Side-chain changes in a minibinder against a DUF968 domain-containing protein

Target, a DUF968 domain-containing protein: MYLPNEDYIKSYSLDYLDYVRKQNCCVTGQQMPDVHHLEAIGTRGGRKEPNQRHFSAIPLCRDLHIEVHQIGLHKFQEKHNIQLWKEAYYYVAKWLLIKMDKAEIKPNIEEYDDKV

Starting minibinder, 94 residues: SDKKKIRDYLKEIRKTIIAILEILKKPEDTKERYKELSKYAKKLQKIVKKMEKLPDDFPDEDKEVRAIIEVILAIVEYYFGKDFKEFEKEEKKQ

Computed backbone of the complex, before any changes:
């Protein structure tokens, strides 16, 4: 029986945060976004420590990151016509494909010209 | 062999992730799309559970590849299964 090593999972969570920081804001397309966690990670120092909840992070520009905290998730999603959990799935899925390509786990299609 | 099975499961995981990405590219956000995503998340969970039942005869990969496989399995179990329901709770609270 194969069991994942939790230390590896946690260390890769910081790698995922670095990936998110390199994306553009998922709403406006602005560069240099903040990282917004959909799952609470606690306080002080939490963003620098490995944490499985880092995989809930999405890229939001600073103004929108402030706004989602001010008006709440539901109103923010209605205002911007966006589902943030869908965005989190999108970024995690893209990141996983990059990792799977690095591990040479390719789809069955013979010619795959897009490197993730 | 178990090495071939593990590799086949990983390819199936990748195919399922690509299907999830195709759904996520669509502009419509309906309950039907949410249910479709949940269906693929459950498929990923089933694959992970099948892989966890295999003997510890892991593929001959270097340490970094083995670590990436472990991360894939953990994210599928943690993020797409358990915490998906937590996201629904957070949305409804607001």
């Amino acid at each position: 029986m194969y069991l994942p090593n939790e230390d590896y999972i946690k260390s890769y969570s910081l790698d995922y945060l670095d990936y998110v920081r390199k994306q553009n804001c998922c709403v406006t397309g602005q560069q240099m976004p903040d990282v917004h966690h959909l799952e609470a990670i606690g306080t002080r120092g939490g963003r620098k420590e490995p944490n499985q909840r880092h995989f809930s992070a999405i890229p939001l520009c600073r103004d929108l990151h402030i706004e989602v905290h001010q008006i709440g998730l539901h109103k923010f999603q209605e205002k911007h016509n966006i589902q943030l959990w869908k965005e989190a799935y999108y970024y995690v899925a893209k990141w996983l494909l990059i990792k799977m390509d690095k591990a040479e786990i390719k789809p069955n299609i013979e010619e795959y010209d897009d490197k993730v | 062999s178990d090495k071939k099975k593990i590799r086949d499961y990983l390819k199936e995981i990748r195919k399922t992730i690509i299907a999830i990405l195709e759904i996520l590219k669509k502009p419509e956000d309906t309950k039907e799309r949410y249910k479709e995503l949940s269906k693929y998340a459950k498929k990923l969970q089933k694959i992970v559970k099948k892989m966890e039942k295999l003997p510890d005869d892991f593929p001959d990969e270097d340490k970094e590849v083995r670590a990436i496989i472990e991360v894939i399995l953990a994210i599928v179990e943690y993020y797409f299964g358990k915490d998906f329901k937590e996201f629904e709770k957070e949305e409804k609270k607001q």

The site centred on a helical stretch of the target rich in aromatic and aliphatic residues, including W85, Y89, Y90, L96, L97 and M100. Binder helix 1 lay along this stretch, while helix 3 also reached the target's N-terminal region. All structures and binding outcomes here were predicted by computer, not measured. Below, residues belong to the binder unless marked as the target's. Each trial modified the working design, meaning the best so far, and only improvements were carried forward.

In trial 1, E91Q in helix 3 left predicted binding essentially as it was. A hydrogen bond to target W85 gave way to packing against it, suggesting that the bond was dispensable.

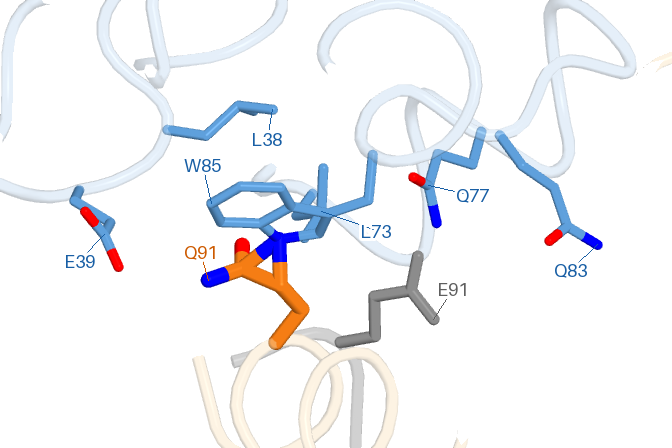
E91Q near target W85, with the old side chain in gray, the new in orange and target residues in blue. Only one of the repeated predictions is pictured each time, with dashes for its possible hydrogen bonds; some don't hold up in repeat predictions, and the text doesn't count them.

In trial 2, the likely effect of I23K, E52S and F84I was weaker predicted binding. In helix 3, F84 had rested against target W85 and Y89, which the smaller isoleucine did not. Position 52 exchanged a backbone hydrogen bond with target Y2 for contact with target M1, and position 23 stayed off the interface. Lost aromatic packing was a plausible cause, though not isolated.

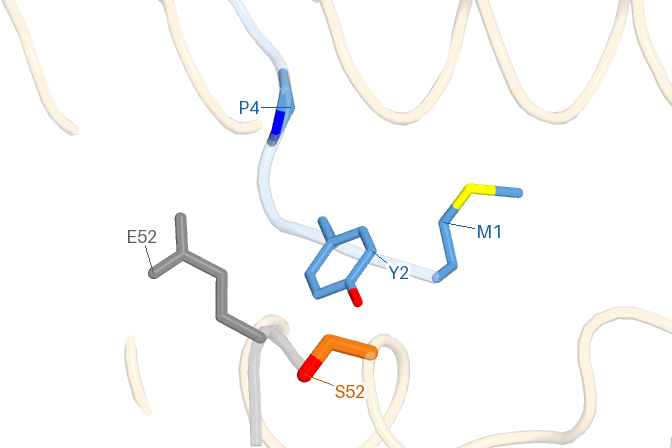
E52S beside target M1, Y2 and P4.

In trial 3, the effect of R14I on computed binding was a large reduction. This helix 1 arginine had lain against target M100 and formed a salt bridge with target D101. A short, branched isoleucine may do neither, but the variant could not be placed reliably, so its contacts were unknown.

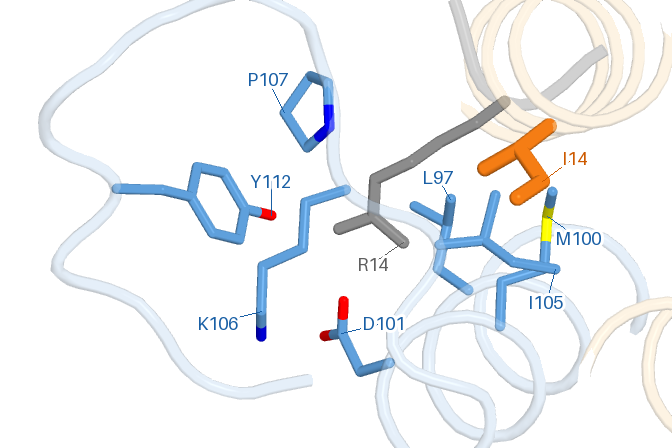
R14I laid onto the earlier pose, near target M100 and D101.

In trial 4, modelling suggested that the A41T variant may well bind more tightly than the working design, and it was kept. The helix 2 alanine had made no lasting contact, whereas threonine hydrogen-bonded to target Y89. The binder shifted, bringing I20 and L37 against the same tyrosine, so one added hydroxyl may have helped organize the surrounding packing.

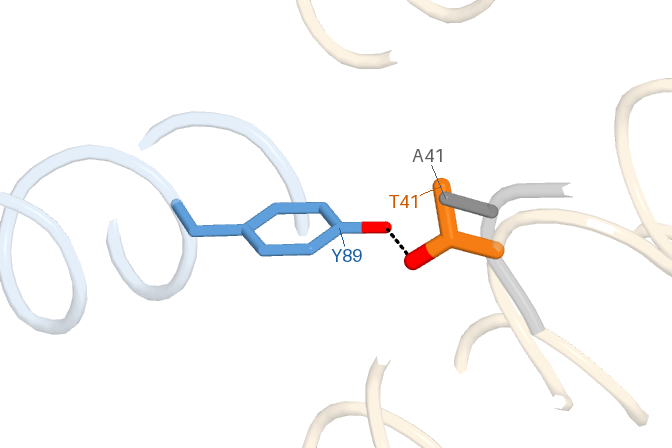
A41T beside target Y89.

In trial 5, L37V, R66L and E86R together reduced predicted binding. V37 still met target Y89, while neither L66 nor R86 engaged the target. The binder moved, and Y78 lost a hydrogen bond to target E39, although F80 gained packing. No single change could be blamed.

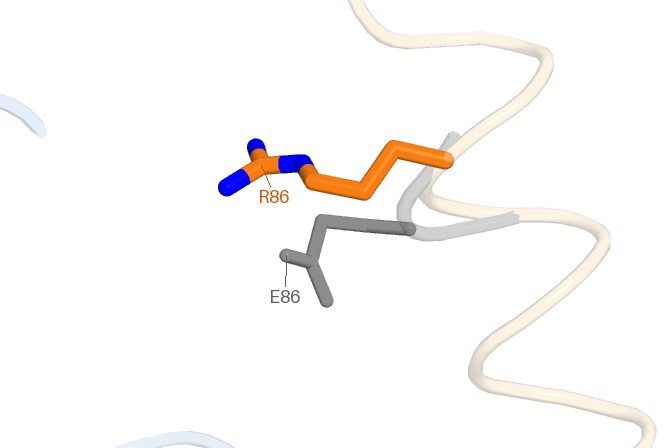
E86R, with the old binder laid onto the new pose and no target residue close enough to draw.

In trial 6, R66A and E70R were expected to make binding neither stronger nor weaker. E70 in helix 3 had hydrogen-bonded to target Y2 and touched target P4 and N5. Arginine instead leaned on target L3, which A66 grazed. New aromatic contacts elsewhere may have offset the losses.

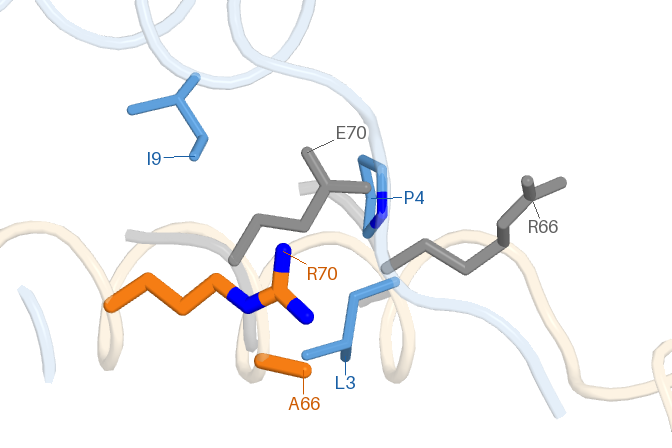
E70R and R66A near target L3 and P4, with the old binder laid onto the new pose.

In trial 7, the effect of P27R and D83N on modelled binding was an improvement, and both were retained. Neither old residue had a stable contact. R27, in a loop, formed a salt bridge with target E87, and N83 in helix 3 settled against target W85 and Y89. A neutral amide probably suits that aromatic surface better than a carboxylate, which is costly to bury, but the two contributions were not separated.

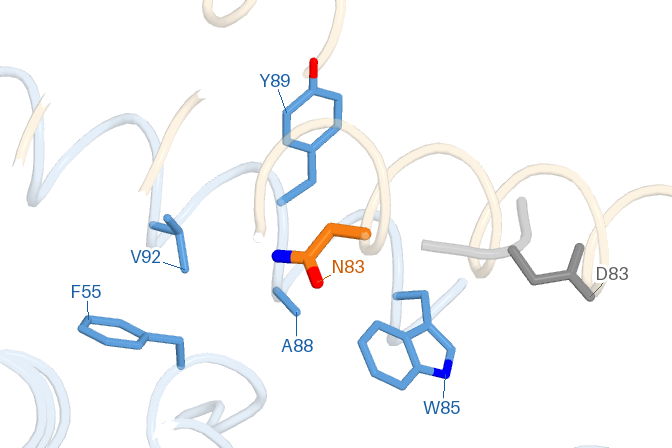
D83N near target W85, A88 and Y89, with the old binder laid onto the new pose.

In trial 8, the R14M variant was predicted to bind about as tightly as the working design. Methionine gave up the salt bridge but kept contact with target L97, M100 and D101 and reached target I105, K106 and P107. Set beside R14I, this suggested that length and flexibility mattered more here than charge.

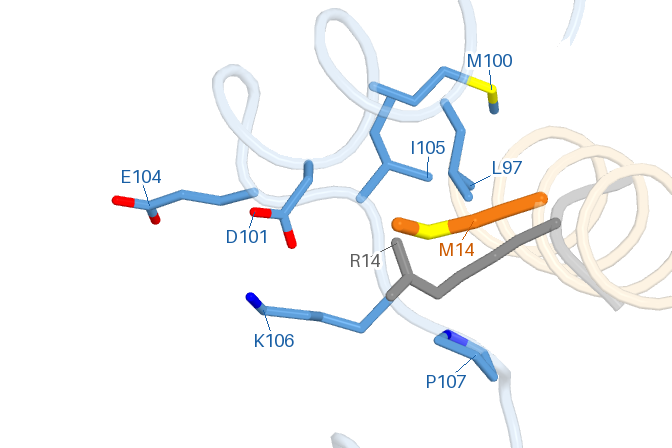
R14M among target L97, M100, D101 and I105.

In trial 9, E77Y in helix 3 lowered computed binding. Neither side chain touched the target consistently. F87 lost its contact with target W85, but nothing local explained the result.

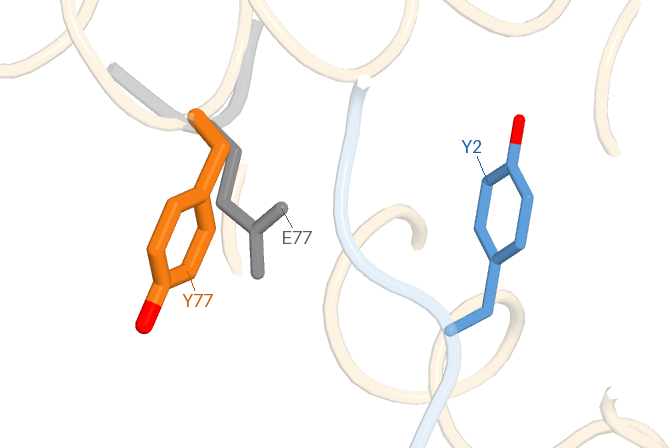
E77Y near target Y2.

In trial 10, the likely effect of L21I, K25A and E28Y was stronger predicted binding, and all three were adopted. In helix 1, I21 kept leucine's contacts with target Y90, A93 and K94 and added target L97. A25 sat against target Y90, which lysine had only brushed, while Y28 stayed clear of the target. Elsewhere, E52 gained a backbone hydrogen bond with target M1. A closer nonpolar fit was plausible, though the credit belonged to the set.

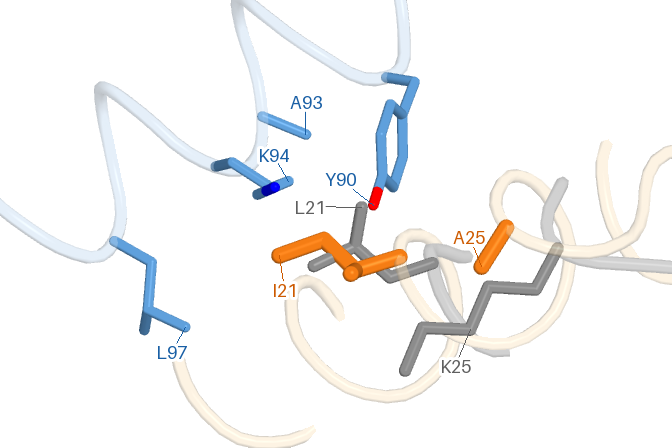
L21I and K25A beside target Y90, A93, K94 and L97.

In trial 11, the effect of K3I, L10K and D29N on modelled binding was a reduction. L10 in helix 1 had packed against target I105, whereas lysine only grazed target M100. In the loop, position 29 traded a salt bridge with target K86 for a hydrogen bond. Position 3 remained out of contact, and the shifted binder lost backbone bonds to target M1.

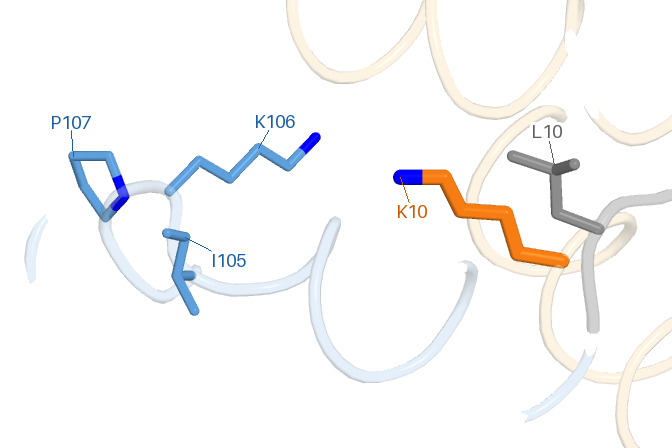
L10K near target I105, K106 and P107.

In trial 12, predictions indicated that L10K, taken alone, may well loosen binding. Lysine lay against target M100 and E104 instead of target I105, and the binder again moved. This change was therefore enough to cause a loss, probably because the hydrophobic contact suits leucine better than a charged residue.

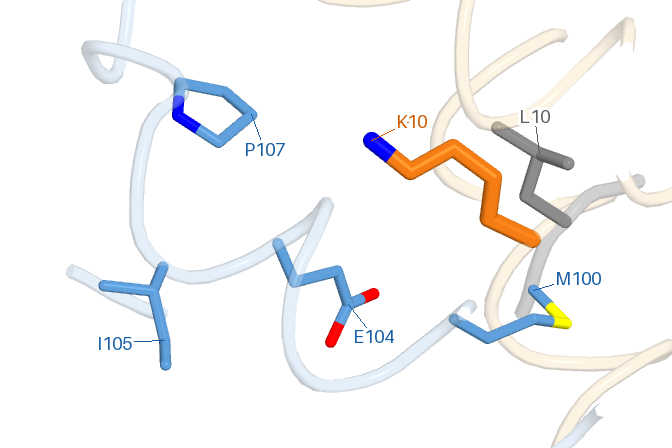
L10K near target M100, E104 and I105.

In trial 13, E86D in helix 3 sharply reduced predicted binding. Glutamate had rested on target W85 despite the nearby negative charge of target E39. Aspartate, one methylene shorter, made no lasting contact, and the binder shifted and lost contacts with target M1. Reach apparently outweighed repulsion here.

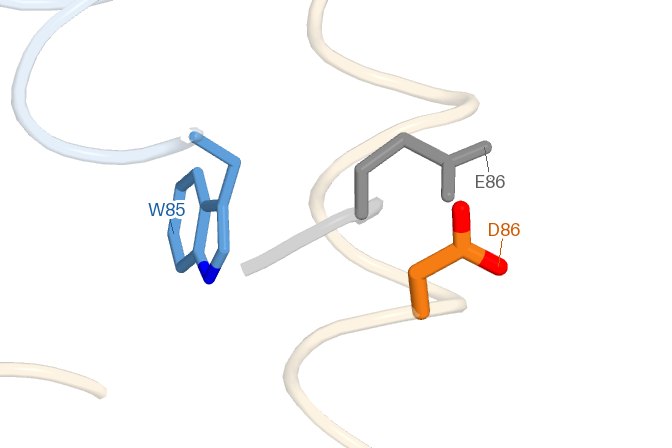
E86D beside target W85.

In trial 14, Y79N in helix 3 was expected to leave binding neither stronger nor weaker. Asparagine still touched target F55 but lost tyrosine's packing with target I9 and hydrogen bond to target Q52. Gains elsewhere, including a hydrogen bond from E90 to target Q77, may have compensated.

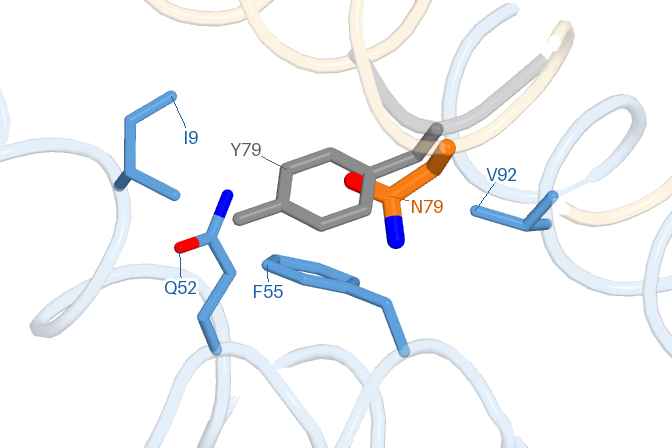
Y79N among target I9, Q52 and F55.

In trial 15, the computed effect of K3I, D62Y and Y79N was a reduction in binding. N79 again gave up target I9 and Q52, while touching target F55 and bonding to its backbone. Since Y79N alone had been neutral, the other changes or the combination seemed responsible, although neither position 3 nor 62 contacted the target steadily.

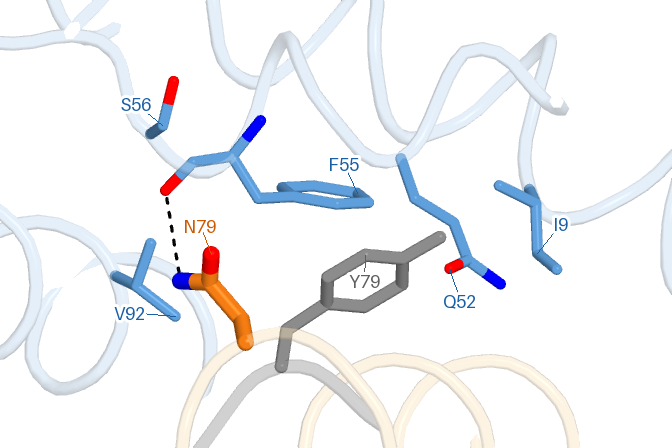
Y79N near target Q52, F55 and S56.

In trial 16, the A67R variant was predicted to bind less tightly than the working design. The helix 3 alanine had only skimmed target Y8. Arginine packed against that ring, but the binder shifted and L10 left target I105, suggesting that the added bulk displaced better contacts.

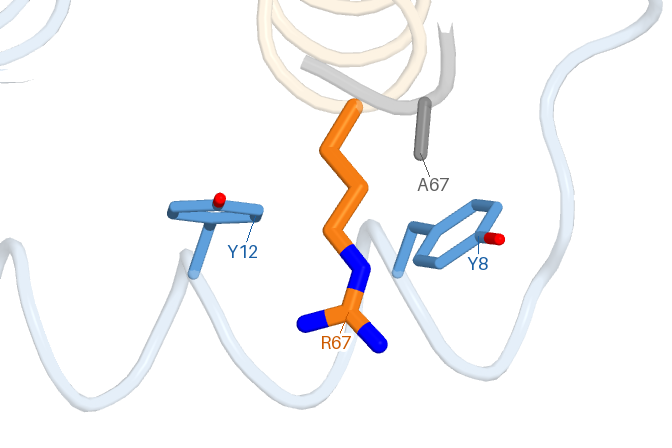
A67R beside target Y8 and Y12.

In trial 17, E90D weakened modelled binding. Late in helix 3, glutamate had touched target L73 and hydrogen-bonded to target H74, whereas aspartate met target Q83 instead. With the charge unchanged, shorter reach was the probable cause.

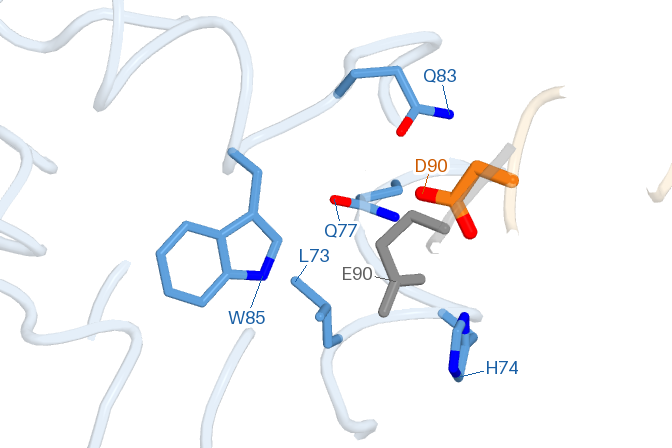
E90D near target L73, H74 and Q83.

In trial 18, the likely effect of A67V was weaker predicted binding. Valine met target Y12 rather than target Y8, and F58 lost contact with target M1. Both larger residues tried here fared worse, consistent with limited room, and valine also favors helices less than alanine.

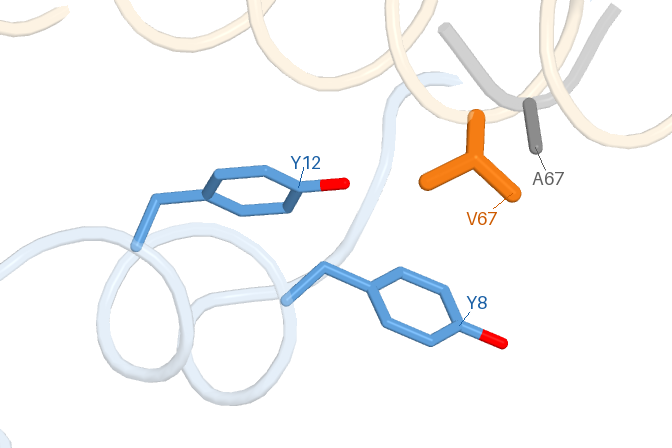
A67V beside target Y8 and Y12.

The best design came from trial 10 and carried L21I, K25A, P27R, E28Y, A41T and D83N. Its predicted binding was far better than the starting design's, and its interface was modelled with confidence.

Final sequence: SDKKKIRDYLKEIRKTIIAIIEILAKRYDTKERYKELSKYTKKLQKIVKKMEKLPDDFPDEDKEVRAIIEVILAIVEYYFGKNFKEFEKEEKKQ

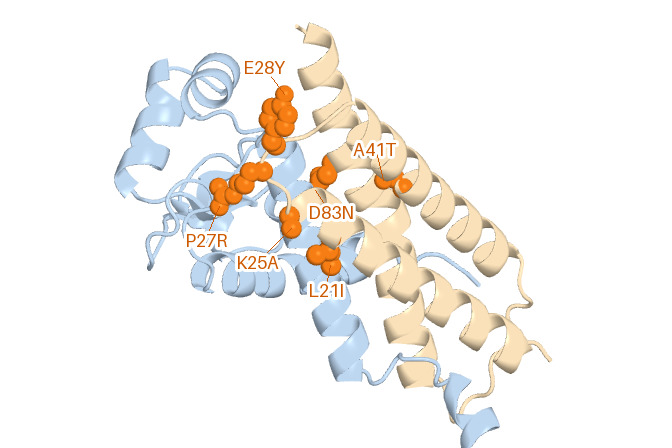
The final complex, with the target in pale blue, the binder in pale orange and side chains differing from the start as orange spheres.

The predictions favored a nonpolar face on helix 1, with L10 against target I105 and I17, I21 and A25 along target Y90, A93, L96 and L97. They also favored a long, flexible residue at 14, either arginine or methionine. Around target W85 and Y89, the preferred arrangement was a hydrogen-bonding threonine at 41 and aromatic F80, F84 and F87, along with neutral N83 and the salt bridge from R27 to target E87, which were tested only as a pair. Glutamate's reach was favored at 86 and 90, whereas 70, 79 and 91 tolerated the replacements tried. The predictions argued against lysine at 10, isoleucine at 14, added bulk at 67, tyrosine at 77 and shorter acids at 86 and 90.